The target is a SpoIIAA-like protein from Stigmatella, possibly one domain of a longer chain. Its binding site is a largely hydrophobic surface built from helices, strands and the loops between them, and the binder is an 89-residue minibinder with three helices. All structures and binding effects described here come from computation, with nothing measured.

Target sequence: MERQFGQHTIAFEAPDIVRFVFRGDIEPKDQQGMHDFVEELHARHGLLYLLGDLRLGTGLSPETRKRLGHAPTHVPYKAMVFFGASFSMRTLFNMLNRAYVLMSRTTVSTVFVETEQEAREWISQQRALPPSG

Starting binder: SERERRRRELIKEILDLAEELKRILRKIDEDNPSSEERERLLREFNRVAGELKAAFAELARIFSDSGAPPSVRAAFSATIRFKIVLTLI

The two are predicted to dock like this:
């Protein structure tokens, strides 16, 4: 099952992966559409691994940054894995994520890897881990 | 409400500060600055990172004051992290 929002593509891969391909800026309508589709997938399939392809993305439009939306009521993801970002941007995100995690202790794993193959291997490794333990 | 408006303002501030950190790192990585300019950029980076940390702390405080359940706070945290990722690409 696949949908397109602007230039961005979201595809569901059974049993629990949602794959994003970002192309260009994310506009408010794109963000809303992607959110709604993930909620639909979450309702049907439970918690999802987000597999994000960042190679062609350029970020949030200024309008999208202004329209951050309302506070969500739940987390649809068990983890998020991204690939295709520059080394500098991965480094910056990891620094920010570590600082935030230390303050809140509540986490959904978010990782950056270089390639799609590495991202899928990481997900495979997570599936082998005990859920609570 | 005033709490909701403040939350939206903080999230916007966090995303703007993340964009500023991105810009500083690109200058360090791409412009091959002199030792003196590099030190200035690193000081600016640290100042902006401190502001970003303070904004996260205030956001956490607003959630605590609202009495939001831990699940709602976790959801918001994940959403902010996702938006930060999208900003940094």

In the starting model, binder helix 3 sets F82, V85 and L86 against the target's strands and nearby loops. Helices 1 and 2 cover the target helix bearing L92, L96 and Y100, and helix 1 also reaches target R65 and L68. Each candidate is compared with the parent sequence, the best design up to that point.

## Candidate 1: I11L and A75V

With I11L and A75V, the candidate is level with the parent sequence by the score. In helix 1, I11 packs against target L68, which leucine only grazes. In helix 3, valine keeps alanine's contacts with target P72, H74 and V75 and adds T73. A small loss may offset a small gain, but the mutations are not tested separately, and neither is kept.

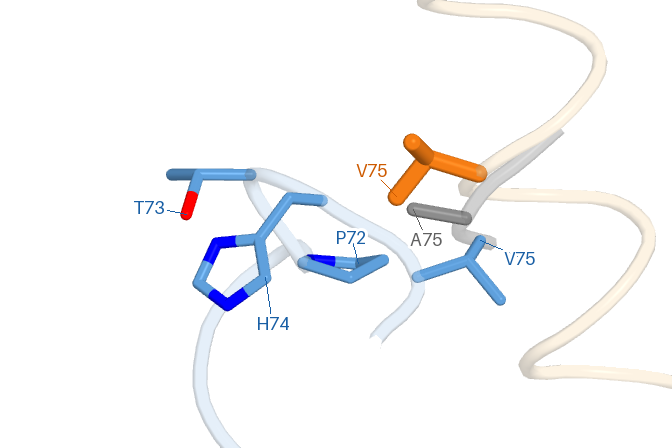
A75V beside target P72, T73, H74 and V75, with the old side chain gray, the new one orange and target residues blue. These views use one predicted model apiece and draw its polar contacts as dashes; the text follows the consensus of the predictions, so the two can differ.

## Candidate 2: V85W

V85W is inferior by the score and is dropped. The valine in helix 3 sits among target L54, F82, F93 and F112, whereas the tryptophan model cannot be placed reliably. An indole is probably too large for this hydrophobic recess.

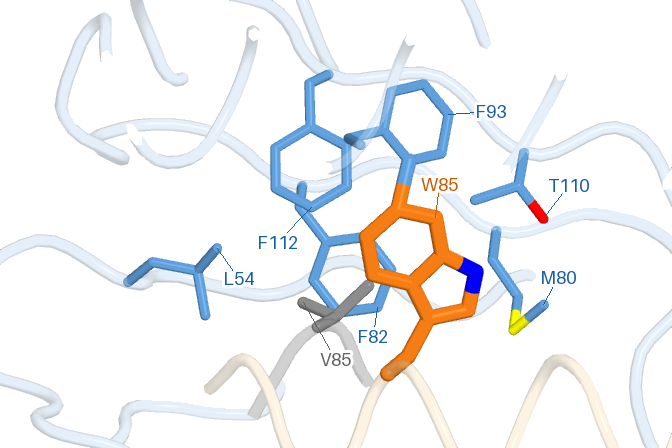
V85W with target L54, F82, F93 and F112.

## Candidate 3: K53R

The score is essentially unmoved by K53R. This helix 2 lysine just brushes target M103, and arginine finds no consistent partner. Exchanging two long cations at the margin appears to matter little, so lysine stays.

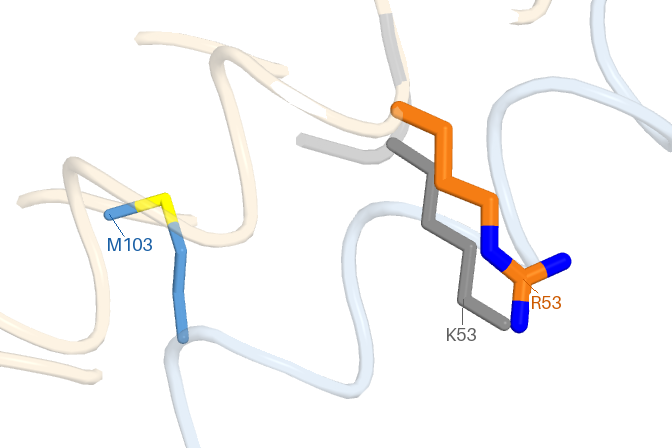
K53R near target M103.

## Candidate 4: R81H

R81H scores on a par with the parent sequence. The helix 3 arginine lies against target F93 and Y100 and hydrogen-bonds to N97 and the V108 backbone. Histidine keeps both aromatic contacts and the N97 bond, gives up the backbone bond and adds packing on N97 and T110. A polar ring seems an adequate substitute, but it is not adopted.

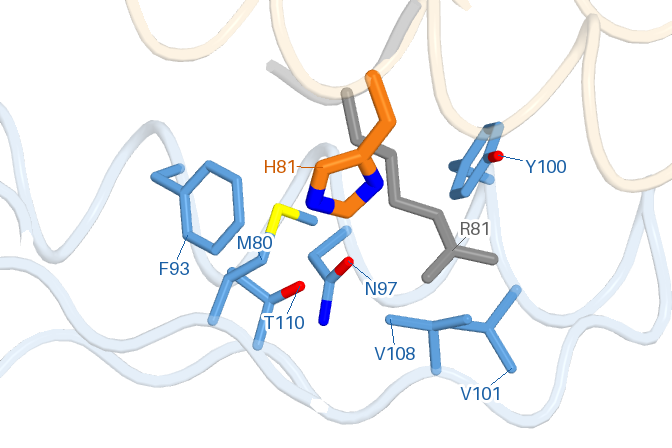
R81H among target F93, N97, Y100, V108 and T110.

## Candidate 5: V85T

V85T makes no appreciable difference to the score. Threonine still meets target F82 and F112 but loses valine's contacts with L54 and F93. Since it has nearly valine's shape, and tryptophan fares worse, size may matter more here than strict hydrophobicity. Valine remains.

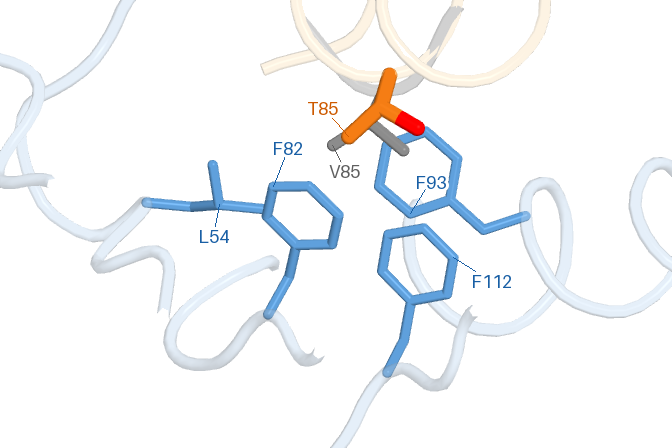
V85T with target L54, F82, F93 and F112.

## Candidate 6: A74V

By the score, A74V ties with the parent sequence. This helix 3 alanine skims target V75 and T106, and valine rests more fully on T106. That peripheral contact apparently adds little, and the mutation is set aside.

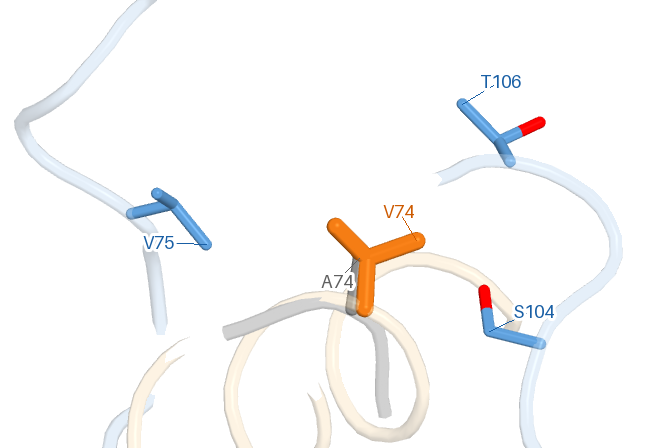
A74V near target V75, S104 and T106.

## Candidate 7: R8W

R8W is superior by the score and enters the parent sequence. Arginine in helix 1 hardly reaches target L68 and G69, while tryptophan lies against L68, H70 and A71. A broad ring plausibly covers this helix end and loop better than a flexible cation. Elsewhere, binder K12, F56 and A60 gain contacts with target K66, A99 and L102, respectively.

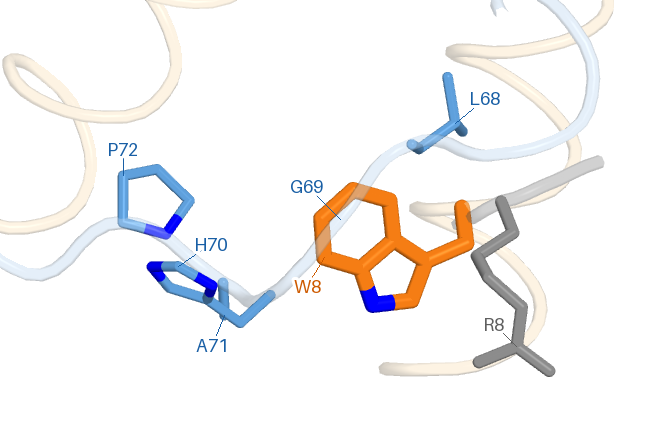
R8W along target L68, G69, H70 and A71.

## Candidate 8: W8G and A60I

Together, W8G and A60I prove superior by the score, and both are carried forward. Glycine surrenders the tryptophan's packing and only skirts target G69 and H70. In helix 2, position 60 moves from target L102 and M103 to Y100, M103 and S104, a patch well suited to a larger aliphatic group. Binder L15 also picks up target L68 as I11 shifts to G69. Isoleucine is the tempting explanation, but the pair does not isolate it. Tryptophan is evidently dispensable in this combination.

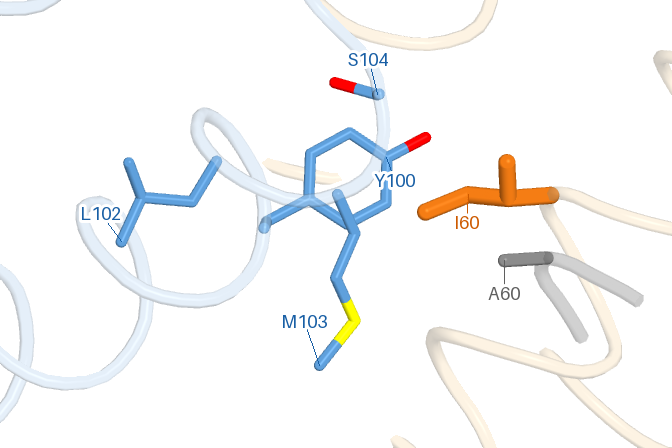
A60I against target Y100, L102, M103 and S104.

## Candidate 9: E9L and I89V

The combination of E9L and I89V is inferior by the score, so neither is retained. In helix 1, E9 has a glancing contact with target H70, and leucine has no stable one. At the binder's C-terminus, valine keeps target L54 and G57 but loses G59. The shorter side chain may underfill its pocket, though exposing leucine in place of glutamate could also contribute.

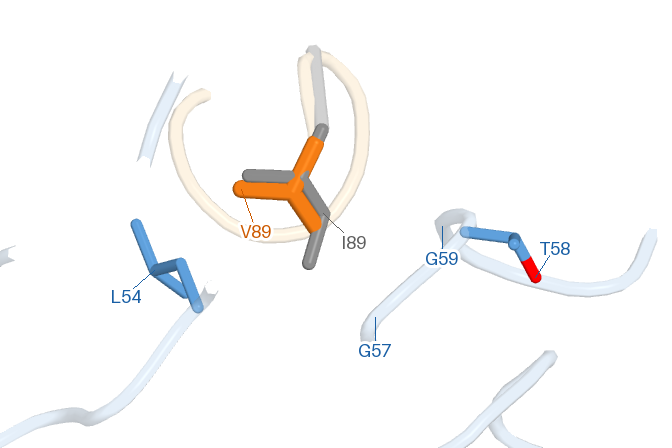
I89V with target L54, G57, T58 and G59.

## Candidate 10: I89M

I89M gives a candidate superior by the score, which becomes the parent sequence. Methionine preserves the contacts with target L54, G57 and G59 and extends to F22, I26 and the target's own M89. Its long, unbranched side chain probably reaches hydrophobic surface that isoleucine cannot. Binder V85 and L88 also gain target M89, and binder E19 forms a salt bridge with target R65.

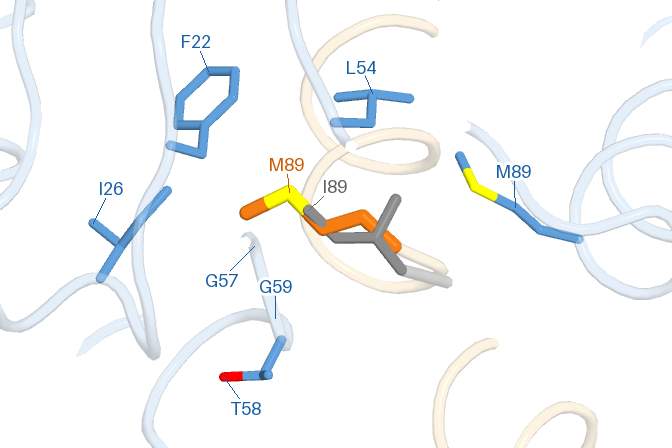
I89M among target F22, I26, L54, G57, G59 and M89.

## Candidate 11: A57Q and M89F

A57Q with M89F is markedly inferior by the score and is discarded. Glutamine in helix 2 makes fuller contact with target M103 than alanine does. The terminal phenylalanine keeps target L54 and M89 but leaves F22 and I26 for A85 and F112, while its backbone hydrogen-bonds to those of T58 and G59. The rigid ring may not fit where methionine lies, although glutamine's share of the loss is unknown.

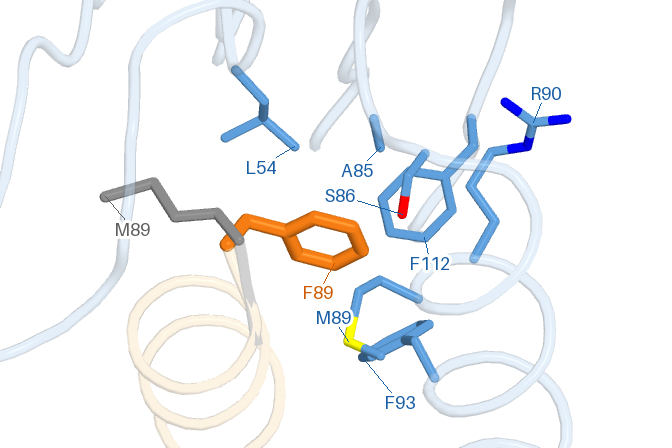
M89F with target L54, A85, M89 and F112.

## Candidate 12: K53E

The score rates K53E inferior, and lysine is kept. Both side chains only graze target M103, so the contacts offer no explanation. Given that arginine is tolerated, the charge reversal may be responsible, perhaps through longer-range electrostatics or effects within the binder.

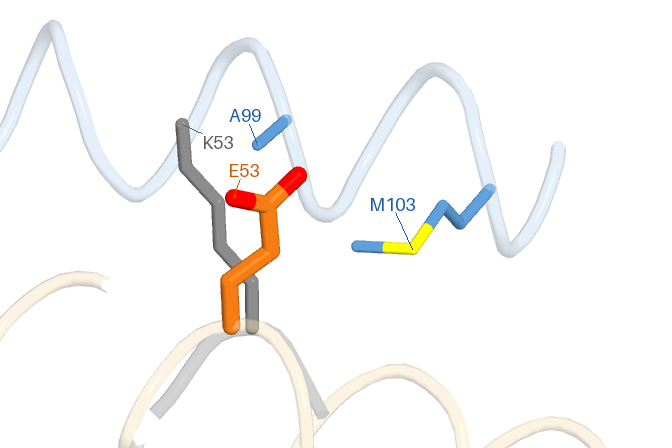
K53E near target A99 and M103.

## Candidate 13: R81K

R81K leaves the score about where it is. In this parent sequence, arginine packs against target F93 and Y100 and hydrogen-bonds to T110 and the V108 backbone. Lysine loses Y100 but keeps the rest and adds bonds to N97 and T107. As with histidine, this cluster of polar groups seems to accept a different hydrogen-bond donor. Arginine stays.

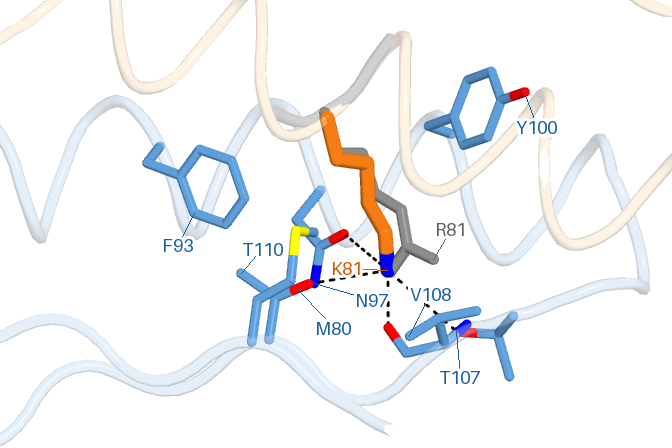
R81K with target F93, N97, Y100, T107, V108 and T110.

## Candidate 14: K12R and L52K

Pairing K12R with L52K yields a design inferior by the score, and the parent sequence stands. Position 12 in helix 1 still touches target K66, and position 52 in helix 2 still touches L96. However, binder E19 loses its salt bridge to target R65, and binder I60 loses Y100. A charge against hydrophobic L96 is the likelier liability, but the two mutations cannot be disentangled.

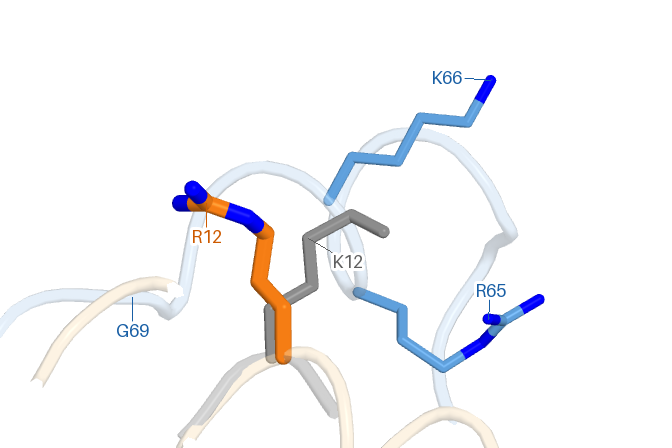
K12R near target R65, K66 and G69.

## Candidate 15: G8A and L86F

G8A plus L86F is inferior by a wide margin in the score, and both are dropped. Alanine loses glycine's faint contacts with target G69 and H70. In helix 3, phenylalanine meets the same target F22, I26 and L60 as leucine and adds a backbone hydrogen bond to L60. Nearby, binder R81 loses target F93, and binder V85 and M89 lose target M89. The ring may be displacing its neighbors, though an effect of alanine cannot be excluded.

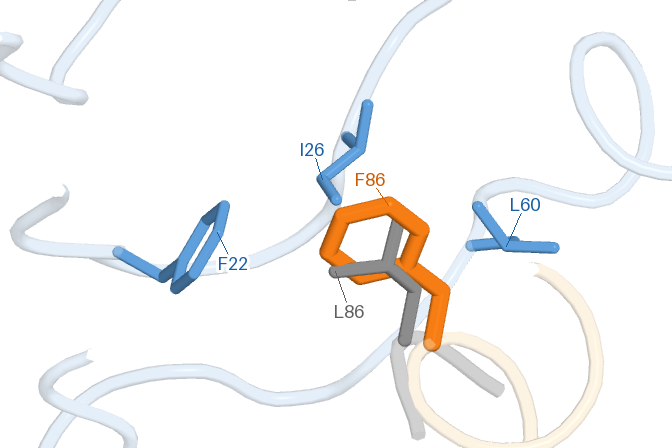
L86F against target F22, I26 and L60.

## Candidate 16: L15F and M89Y

With L15F and M89Y, the design is far inferior by the score and goes no further. In the parent sequence, L15 of helix 1 lies against target R65 and L68, and the terminal methionine occupies the pocket by target F22, I26 and L54. Neither replacement has a trustworthy modelled position. Either ring could cause crowding, but this is the second poor result involving an aromatic at binder position 89.

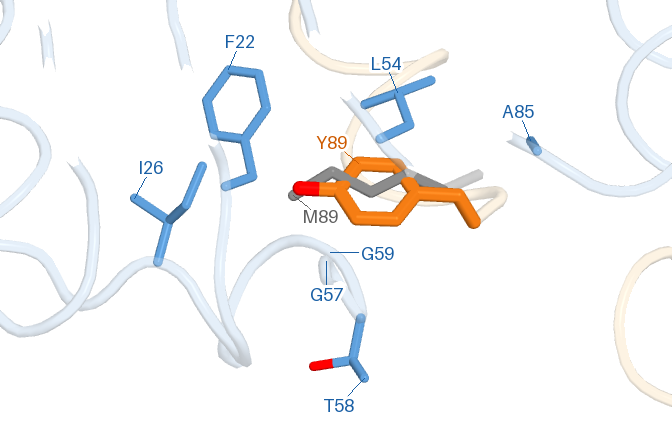
M89Y with target F22, I26, L54, G57 and G59.

## Candidate 17: F56M

F56M comes out superior by the score and is adopted. In helix 2, both side chains contact target L96, Y100 and M103, and the only addition is between binder A78 and target M80. The contacts do not readily explain the gain, though flexible methionine may conform better to the target helix.

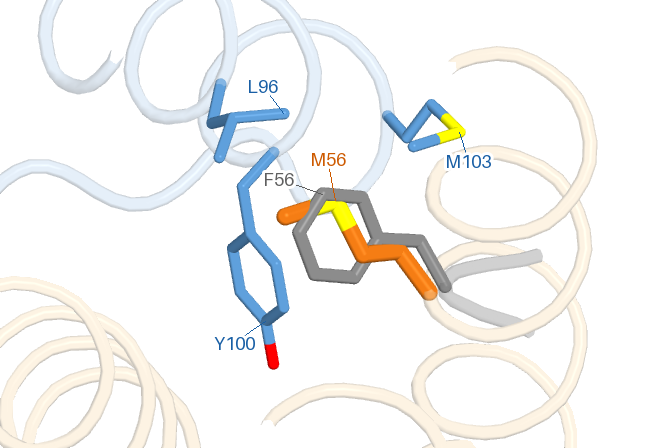
F56M against target L96, Y100 and M103.

## Candidate 18: S77H

By the score S77H is superior, and it joins the parent sequence. Serine in helix 3 touches target Y100 and T106 and hydrogen-bonds to T106. Histidine keeps both contacts, adds S104 and hydrogen-bonds to Y100 instead. The imidazole plausibly suits this hydroxyl-rich patch by covering more surface while remaining polar.

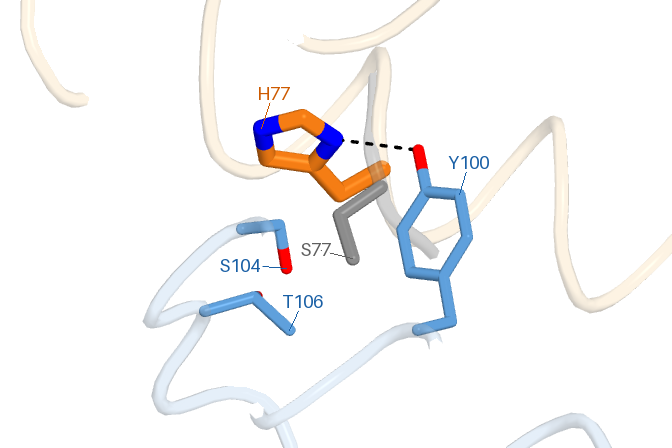
S77H with target Y100, S104 and T106.

## The resulting design

Candidate 18 is the best overall, carrying R8G, F56M, A60I, S77H and I89M. It is far superior to the starting binder by the score, and its interface is predicted with confidence.

Final binder: SERERRRGELIKEILDLAEELKRILRKIDEDNPSSEERERLLREFNRVAGELKAAMAELIRIFSDSGAPPSVRAAFHATIRFKIVLTLM

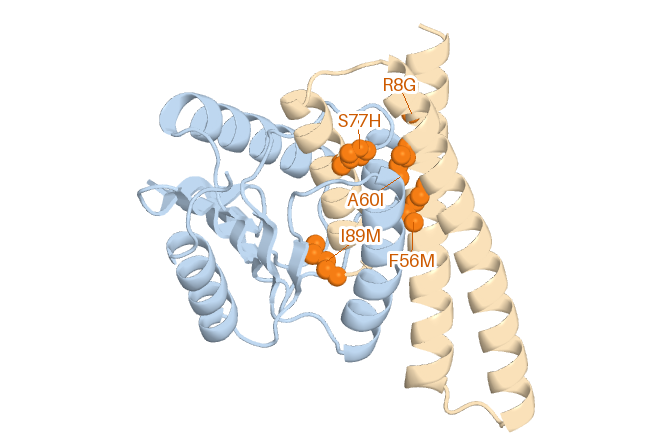
The final complex, with the target pale blue, the binder pale orange and side chains that differ from the start as orange spheres.

## What the predictions favor

The modelled interface centers on the binder's hydrophobic C-terminal stretch, F82, V85, L86, L88 and M89, which covers target F22, I26, L54, F82 and F93. The predictions favor a compact branched residue at binder position 85, leucine at 86 and long, flexible methionine at 89.

Against the target helix running through L96, Y100 and M103, the preferred design has aliphatic or methionine side chains at binder positions 52, 56 and 60, with histidine at 77. Binder position 81 appears to suit a hydrogen-bond donor that can also pack on target F93, whether arginine, lysine or histidine. Binder D16 and E19 pair with target R65, and D29 with S88, though these binder residues are never varied.

The predictions argue against tryptophan at binder position 85 and glutamate at 53. With less certainty, because they appear only in paired mutations, they also discourage aromatics at 15, 86 and 89, valine at 89 and lysine at 52.